# Side-chain preferences of a nanobody against a GCN5-related N-acetyltransferase

The target was a GCN5-related N-acetyltransferase from Bacilli: MISFRNISRKDISKVSNLRMLLLNNPNSHYGSNNVEELNTIQNAFCDWLKINIENTNINIVISMNDEGVLTSMGIGIIDNRAPIKGSLSGKVGWISSLIVHPDFQNNGLGKETLAHLIEWFSEKSVNKITLQSTEHGEKLYEKMGFNKSIENTFIKEC

The starting binder was a nanobody (VHH): EVQLVESGGGLVQPGGSLTLSCAASGSNIILYDVAWYRQAPGKKRELVAGITALVSTSYMDSVKGRFTISRDNAKNSVYLQMNSLRAEDTAVYYCAAENILREKPLLYWGQGTLVTVSS

Folding the sequences together gives this model.
Amino acid sequence: MISFRNISRKDISKVSNLRMLLLNNPNSHYGSNNVEELNTIQNAFCDWLKINIENTNINIVISMNDEGVLTSMGIGIIDNRAPIKGSLSGKVGWISSLIVHPDFQNNGLGKETLAHLIEWFSEKSVNKITLQSTEHGEKLYEKMGFNKSIENTFIKEC
Amino acid sequence: EVQLVESGGGLVQPGGSLTLSCAASGSNIILYDVAWYRQAPGKKRELVAGITALVSTSYMDSVKGRFTISRDNAKNSVYLQMNSLRAEDTAVYYCAAENILREKPLLYWGQGTLVTVSS
């Protein structure tokens, strides 16, 4: 049986570990040379979680199985932006992370986790939700009513 | 549930080298912190070396500089390279794994592989 709930402080370590599995490349690039970088990122994420557990513009949903294993996580964030088409309030949702435990993939957990985040956005009157998808996630997001943006994203590192 | 099988033990002369392997099945080793333990006859089992899922390593003092733990997630395996072996390294070596996503700690053990350092 899989159960869903919001994160609590006791879950920070497990949630951080699951997210770091997503960030960890195959072991050849992140050998001992990159241990400090990985540790720095994990510590920063843990600190971010501690600050934002009570942030009403952030929702962190997790799922657990009956054996007490973390099976999925999702992070939704509400940004305040200038009013635009589809969001006259200026509120725009961002799905920062949607991660399913490797051994529990293809069992509907990604869809169910995403559904919890979408429901939360709806409760907050956020009608425009965005994310940046990998190729792996595209079919899920399309099934859930997301469309590919026709606009390009430009990134500058200063 | 992960299952662990050690291999690579054997008889070796002092100053020699061996590589131990810990092959995982039933689960992806990337989900686990893994450690090597050893138990000599009449002695308590002791921690030798550990490697976290995020590739941070640790060693007991007596093996630092001689032993190297590593992981190969593509082969679902963890290794212990043992160099400059000494008679006191003679023991049964066990690999153990702990799931980093489990709420309550649970350590899974292999069956062990015997290392004998003798002239």
């Amino acid at each position: 049986m899989i159960s869903f709930r919001n994160i609590s402080r006791k879950d920070i370590s497990k949630v951080s570990n699951l997210r770091m599995l997503l960030l960890n490349n195959p072991n050849s690039h992140y050998g001992s040379n990159n241990v400090e970088e990985l540790n720095t990122i994990q510590n920063a994420f843990c600190d971010w979680l501690k600050i934002n557990i009570e942030n009403t513009n952030i929702n962190i949903v997790i799922s657990m199985n009956d054996e007490g294993v973390l099976t999925s996580m999702g992070i939704g964030i509400i940004d305040n932006r200038a009013p635009i088409k589809g969001s006259l309030s200026g509120k725009v949702g961002w799905i920062s992370s949607l991660i399913v435990h490797p051994d529990f993939q293809n069992n509907g957990l990604g869809k169910e986790t995403l559904a919890h985040l979408i429901e939360w956005f709806s409760e907050k009157s956020v009608n425009k939700i965005t994310l940046q998808s990998t190729e792996h996630g595209e079919k899920l997001y399309e099934k859930m009513g997301f469309n590919k943006s026709i606009e390009n994203t430009f990134i500058k590192e200063c | 549930e992960v299952q662990l099988v050690e291999s690579g033990g054997g008889l070796v002369q002092p100053g020699g080298s061996l590589t131990l392997s810990c092959a995982a099945s039933g689960s992806n080793i990337i989900l686990y912190d893994v450690a090597w333990y050893r138990q000599a006859p009449g002695k308590k089992r002791e921690l030798v070396a550990g490697i976290t899922a995020l590739v941070s390593t640790s060693y007991m003092d007596s093996v630092k500089g001689r032993f190297t733990i590593s992981r190969d997630n593509a082969k679902n395996s963890v290794y212990l390279q043992m160099n400059s072996l000494r008679a006191e390294d003679t023991a049964v070596y066990y690999c153990a794994a702990e799931n980093i996503l489990r709420e309550k700690p649970l350590l899974y053990w292999g069956q062990g592989t015997l290392v004998t350092v003798s002239s």

All structures and effects on binding were computed, and none was measured.

## Hydrophobic positions in the three loops

With I100N in CDR3 (numbered sequentially along the chain), the binder was expected to bind less tightly than its parent, the starting design. Isoleucine had rested against target N17 and L21, with a backbone hydrogen bond to N17. The mutant could not be placed reliably, suggesting that a polar amide was a poor substitute against this helix.

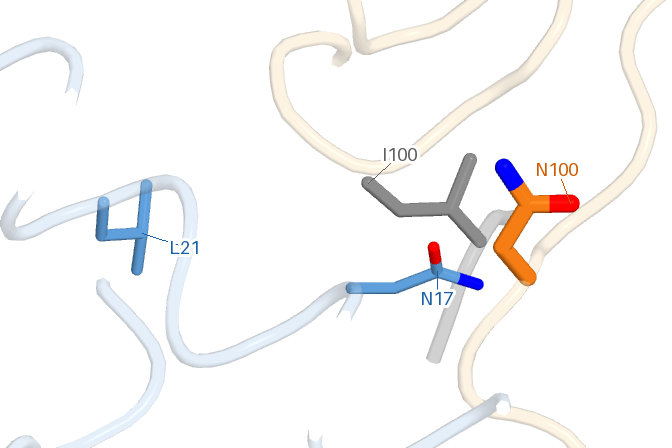
I100N beside target N17 and L21, with the old side chain in gray, the new one in orange and target residues in blue. Only one of the repeated predictions is pictured each time, with dashes for its possible hydrogen bonds; the text follows the consensus of the predictions, so the two can differ.

The CDR2 mutation V55G was predicted to stabilize binding, and this mutant became the parent. Valine had packed against target V35, which glycine only grazed. Binder S56 gained a hydrogen bond to target N39, while binder S27 lost one to target D103. Glycine may have let the loop settle more comfortably, although the contacts did not establish this.

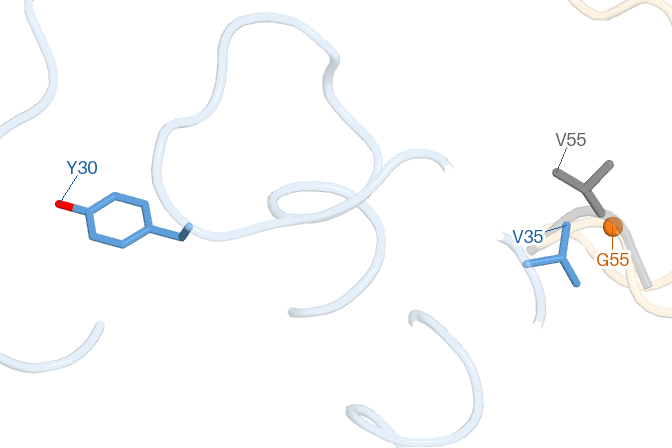
V55G beside target Y30 and V35.

L31V, in CDR1, outperformed the parent in the predictions and was carried forward with V55G. Valine kept leucine's contacts with target H101 and P102 and added target L21. Binder S27 regained its bond to target D103, and binder N28 gained contact with target P102 and a backbone hydrogen bond to D103, although the bond from binder S56 to target N39 disappeared. The shorter side chain plausibly let CDR1 fit the target loop more closely.

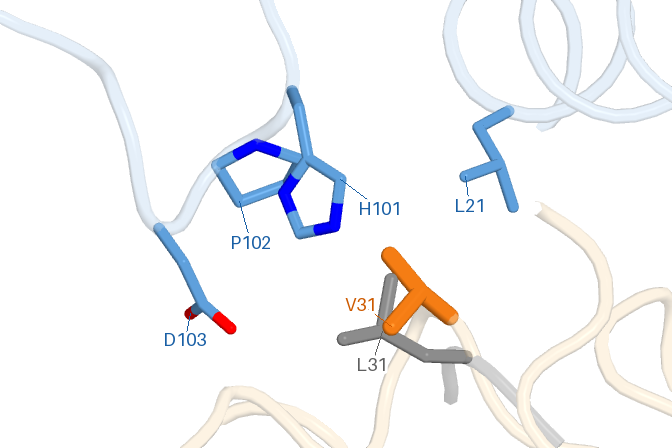
L31V among target L21, H101, P102 and D103.

## The CDR3 segment and the flanking loops

With E103Y, the binder was expected to bind more tightly, and the mutation joined the parent. Glutamate had lain against target K14 and G68 and, in the starting design, close to the like charge of target D11. Tyrosine hydrogen-bonded to D11, packed against target D11, K14 and M64, and kept the main-chain bond with G68. Binder R102 gained a backbone hydrogen bond to target K14, while binder I30 lost contact with target P102. A neutral ring with a hydroxyl probably suited the nearby acid better than a second carboxylate did.

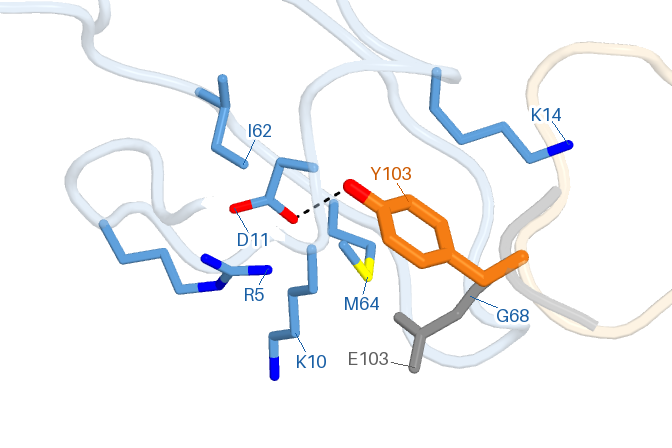
E103Y among target D11, K14, M64 and G68.

The CDR2 mutation S56T was computed to be neutral for binding and was not kept. Serine had only brushed target V35, whereas threonine hydrogen-bonded to target N39. Such a bond may gain little when it replaces bonds to water.

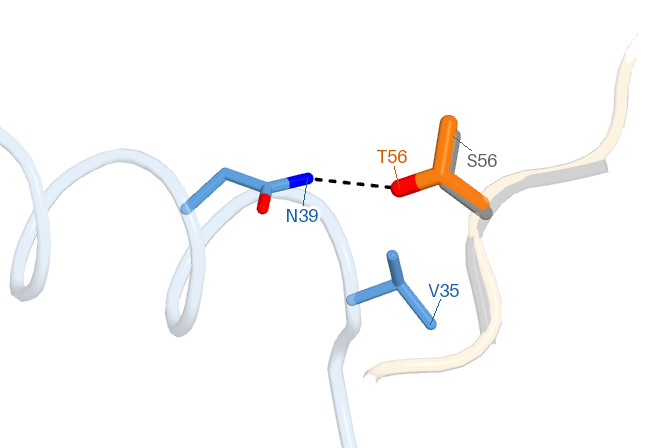
S56T beside target V35 and N39.

L101K, in CDR3, fell far below the parent in predicted binding. Leucine had nestled among target N17, L18, L70 and H101, its backbone hydrogen-bonded to that of L70. No dependable complex emerged with lysine, probably because a charge was costly to bury in this partly nonpolar site.

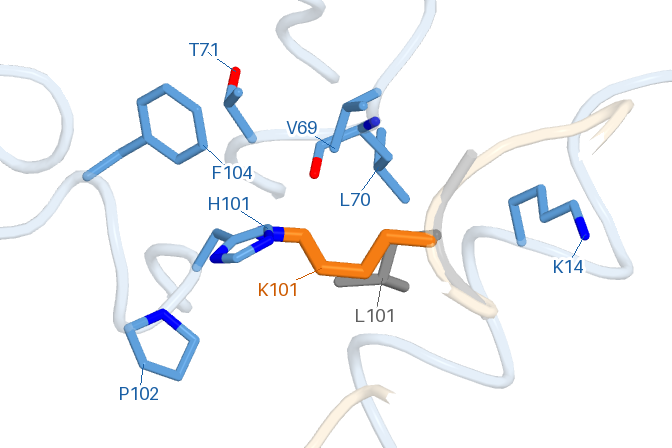
L101K laid onto the parent's pose, near target K14, V69, L70 and H101.

With R102W, the binder was expected to bind less tightly. Tryptophan preserved arginine's contact with target V69 and the backbone bond to target K14, and added contact with target G68 and a hydrogen bond to the backbone of target E67. CDR1 also gained packing. The contacts therefore did not explain the decline, though losing a positive charge near acidic E67 may have contributed.

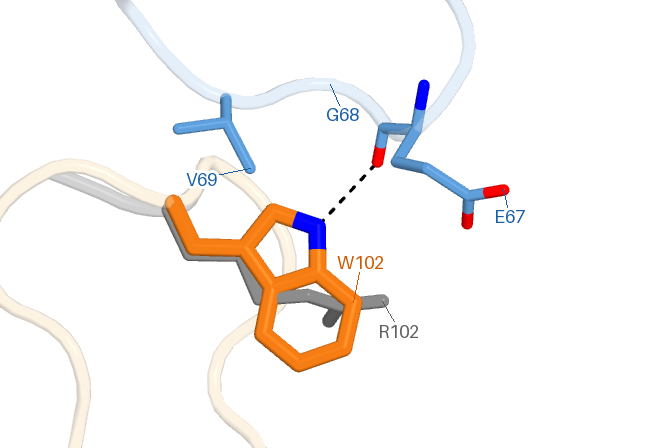
R102W beside target E67, G68 and V69.

The CDR1 mutation S27R was predicted to destabilize binding. Serine had hydrogen-bonded to target D103, whereas arginine made only glancing contact with target E67 and D103, and binder N28 lost its packing against target P102. A complementary charge apparently could not replace a short, well-placed hydroxyl.

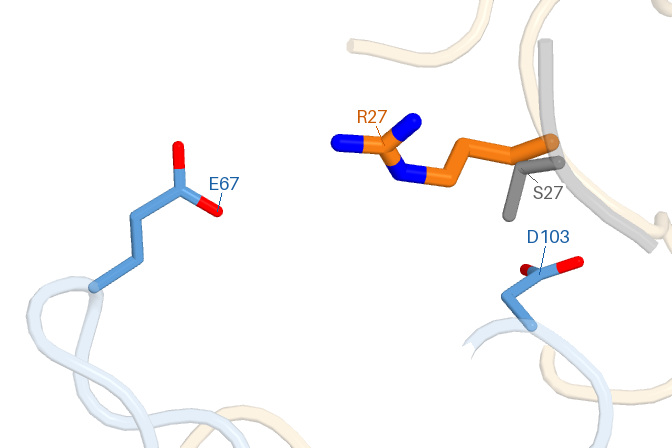
S27R beside target E67 and D103.

Y103H underperformed the parent by a wide margin in the predictions. Histidine touched target K10, M64 and G68 and kept the main-chain bond, but lacked tyrosine's hydrogen bond to target D11 and its packing against target D11 and K14. Binder R102 also lost its bond to K14. The smaller ring seemed unable to engage the helix as tyrosine had.

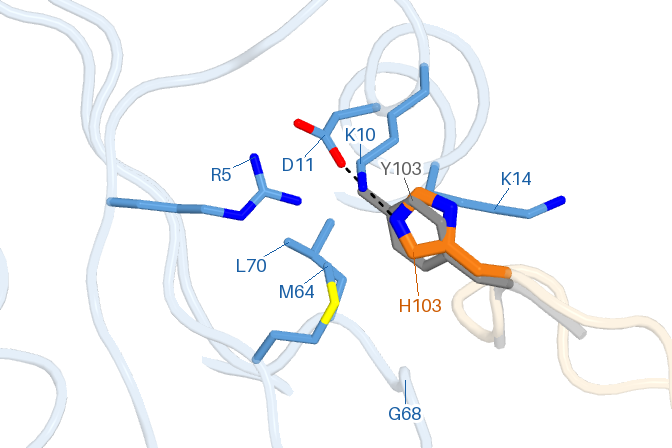
Y103H among target K10, D11, K14, M64 and G68.

With S56W, the binder was expected to bind about as tightly as the parent, which was retained. Tryptophan spread across target V35, E36 and N39, where serine had scarcely reached V35. As with threonine, added contact brought no clear benefit, suggesting a tolerant, peripheral position.

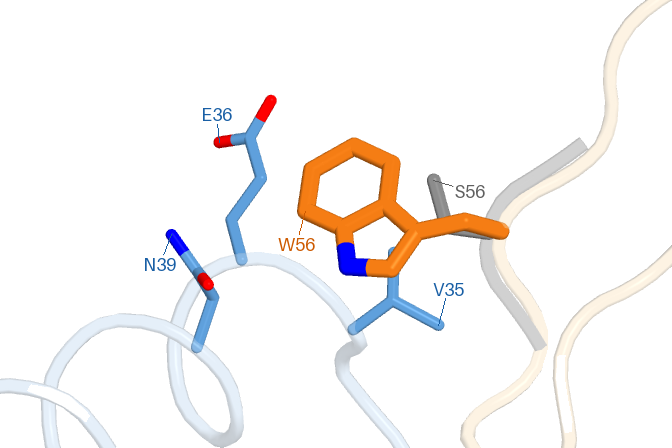
S56W beside target V35, E36 and N39.

## The target helix bearing N17 and M20

I100P was computed to be strongly destabilizing for binding. The parent's isoleucine had met target N17 through both packing and a backbone hydrogen bond, and the mutant had no well-defined placement. Proline lacks an amide hydrogen and restricts the backbone, either of which could have disrupted this arrangement.

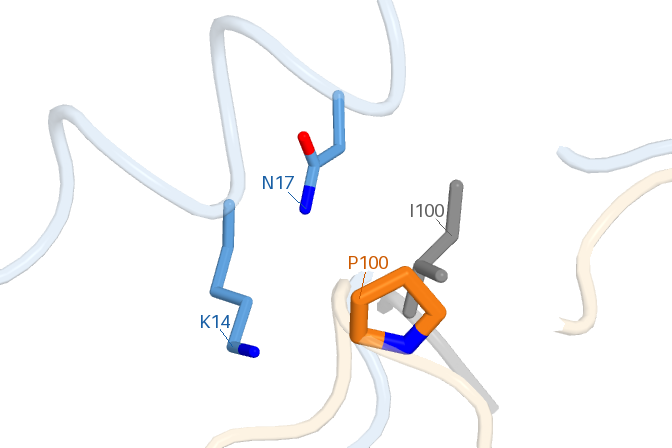
I100P superimposed on the parent's pose, near target K14 and N17.

L54G, in CDR2, ranked far behind the parent in predicted binding. Leucine had leaned on target M20, and without it the binding mode became uncertain. This hydrophobic pairing appeared to be an anchor, in contrast to neighbouring binder position 55, where glycine had been favored.

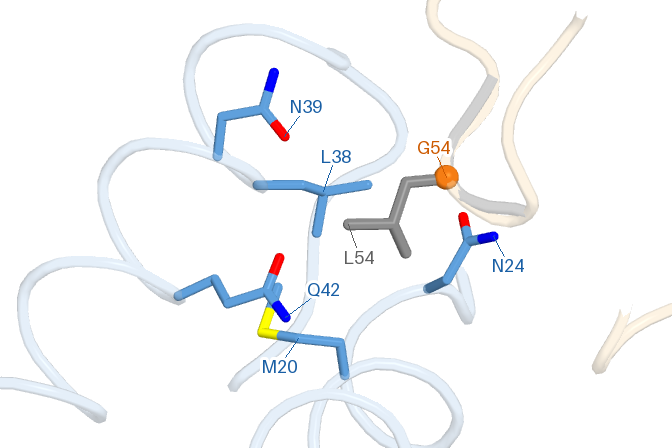
L54G laid onto the parent's pose, near target M20, N24, L38, N39 and Q42.

## The sites between the target helix and the G68–L70 loop

With L101D, the binder was expected to bind much less tightly. Leucine's contacts with target N17, L18, L70 and H101 gave way to a complex that could not be modelled with confidence. Taken with lysine, aspartate suggested that this site disfavored charge of either sign.

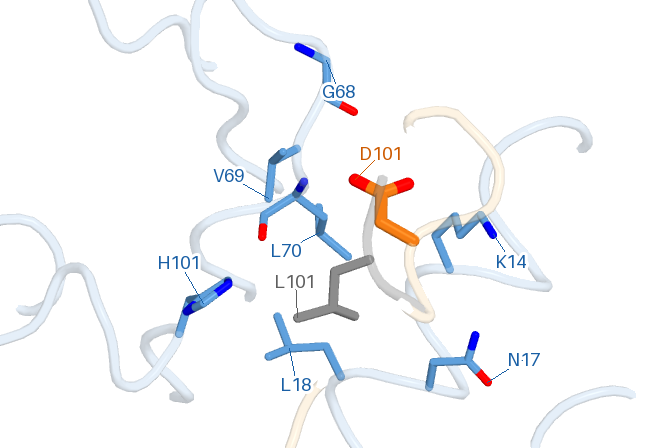
L101D superimposed on the parent's pose, among target N17, L18, L70 and H101.

Y103L was predicted to destabilize binding. Leucine retained the packing against target K14 and M64 and the main-chain bond with target G68, but no longer engaged target D11. The bond from binder R102 to K14 was also lost. Hydrophobic bulk apparently supplied only part of what tyrosine offered.

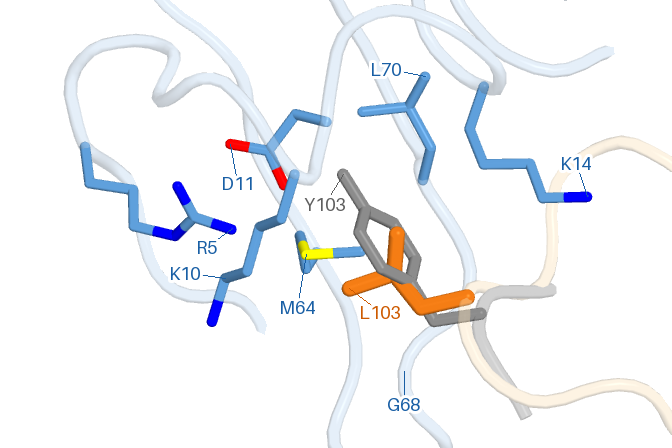
Y103L among target D11, K14, M64 and G68.

L101F trailed the parent in the predictions. Phenylalanine kept all of leucine's partners and also reached target K14 and L21, but the backbone hydrogen bonds from binder I100 to target N17 and from binder R102 to target K14 disappeared. The larger ring may have been accommodated by displacing the adjoining backbone.

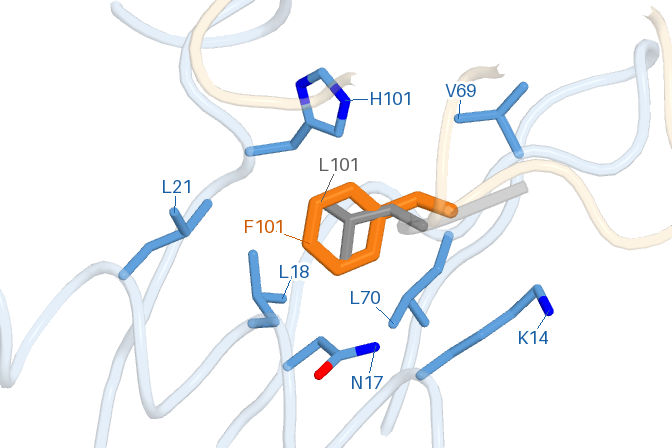
L101F among target K14, N17, L18, L21, L70 and H101.

With L101I, binding was expected to be far weaker. Isoleucine still touched target N17, L18 and H101 and kept the main-chain bond, but packed against target V69 in place of L70. In CDR1, N28 lost a hydrogen bond to target D103 and V31 lost contact with target P102. Because the two residues are isomers, the result pointed to shape, with branching next to the backbone perhaps shifting the binder.

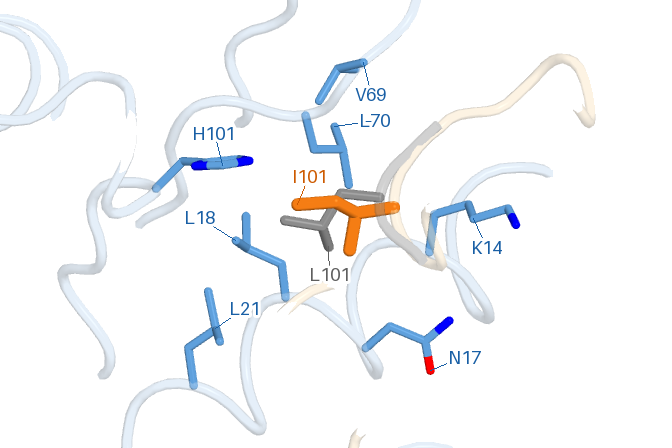
L101I among target N17, L18, V69, L70 and H101.

Y103I was computed to be destabilizing for binding. Like leucine at this position, isoleucine kept target K14, M64 and the main-chain bond with target G68, but gave up target D11. Here binder R102 kept its bond to K14, making the loss of the D11 interactions the likelier shared cause.

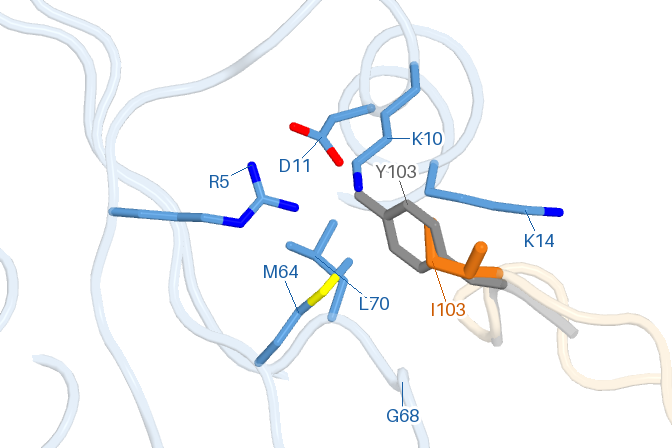
Y103I among target D11, K14, M64 and G68.

L101Y fell far short of the parent in predicted binding. Where leucine had fitted among target N17, L18, L70 and H101, tyrosine yielded no trustworthy arrangement. It probably combined the excess bulk of phenylalanine with the cost of burying a hydroxyl.

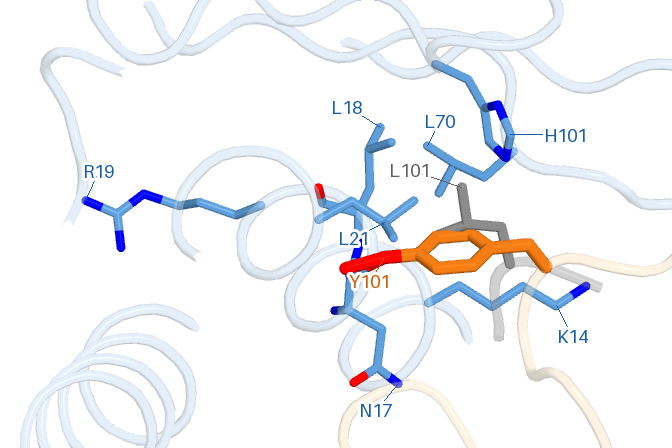
L101Y laid onto the parent's pose, among target N17, L18, L21, L70 and H101.

## The interface as a whole

The best design was L31V/V55G/E103Y, which was predicted to bind far better than the starting design.

Its sequence was: EVQLVESGGGLVQPGGSLTLSCAASGSNIIVYDVAWYRQAPGKKRELVAGITALGSTSYMDSVKGRFTISRDNAKNSVYLQMNSLRAEDTAVYYCAAENILRYKPLLYWGQGTLVTVSS

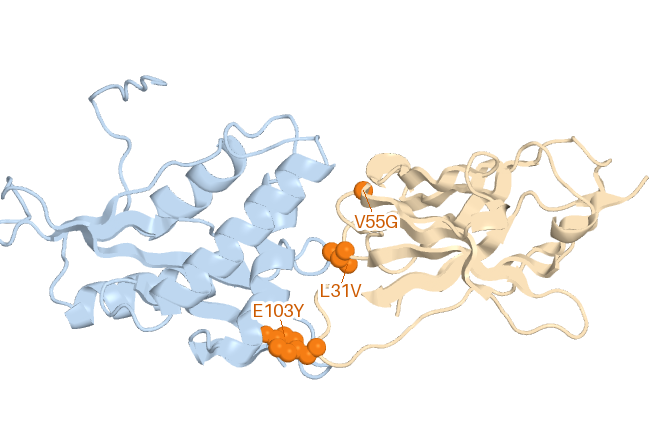
The final complex, with the target in pale blue, the binder in pale orange and the L31V/V55G/E103Y positions as orange spheres.

The predictions favored an interface built around CDR3, with binder positions 101 and 103 bonded through their backbones to target L70 and G68. Position 101 called for leucine, which surpassed charged, aromatic and isomeric replacements. Position 103 did best with tyrosine, the only residue tried that both packed against target K14 and M64 and hydrogen-bonded to target D11. Isoleucine was preferred to asparagine or proline at 100, and arginine to tryptophan at 102.

In the other binder loops, the predictions favored hydrophobic L54 against target M20, with glycine beside it at 55, together with compact V31 against target H101 and P102 and the small hydroxyl of S27 facing target D103. Position 56 was indifferent to the changes tried. The changes most clearly to avoid were charge, tyrosine or isoleucine at 101, proline at 100, histidine at 103 and removal of the side chain at 54. Additional contacts alone were a poor guide to predicted binding, which appeared to depend more on side chains that fitted their sites and preserved the surrounding hydrogen bonds.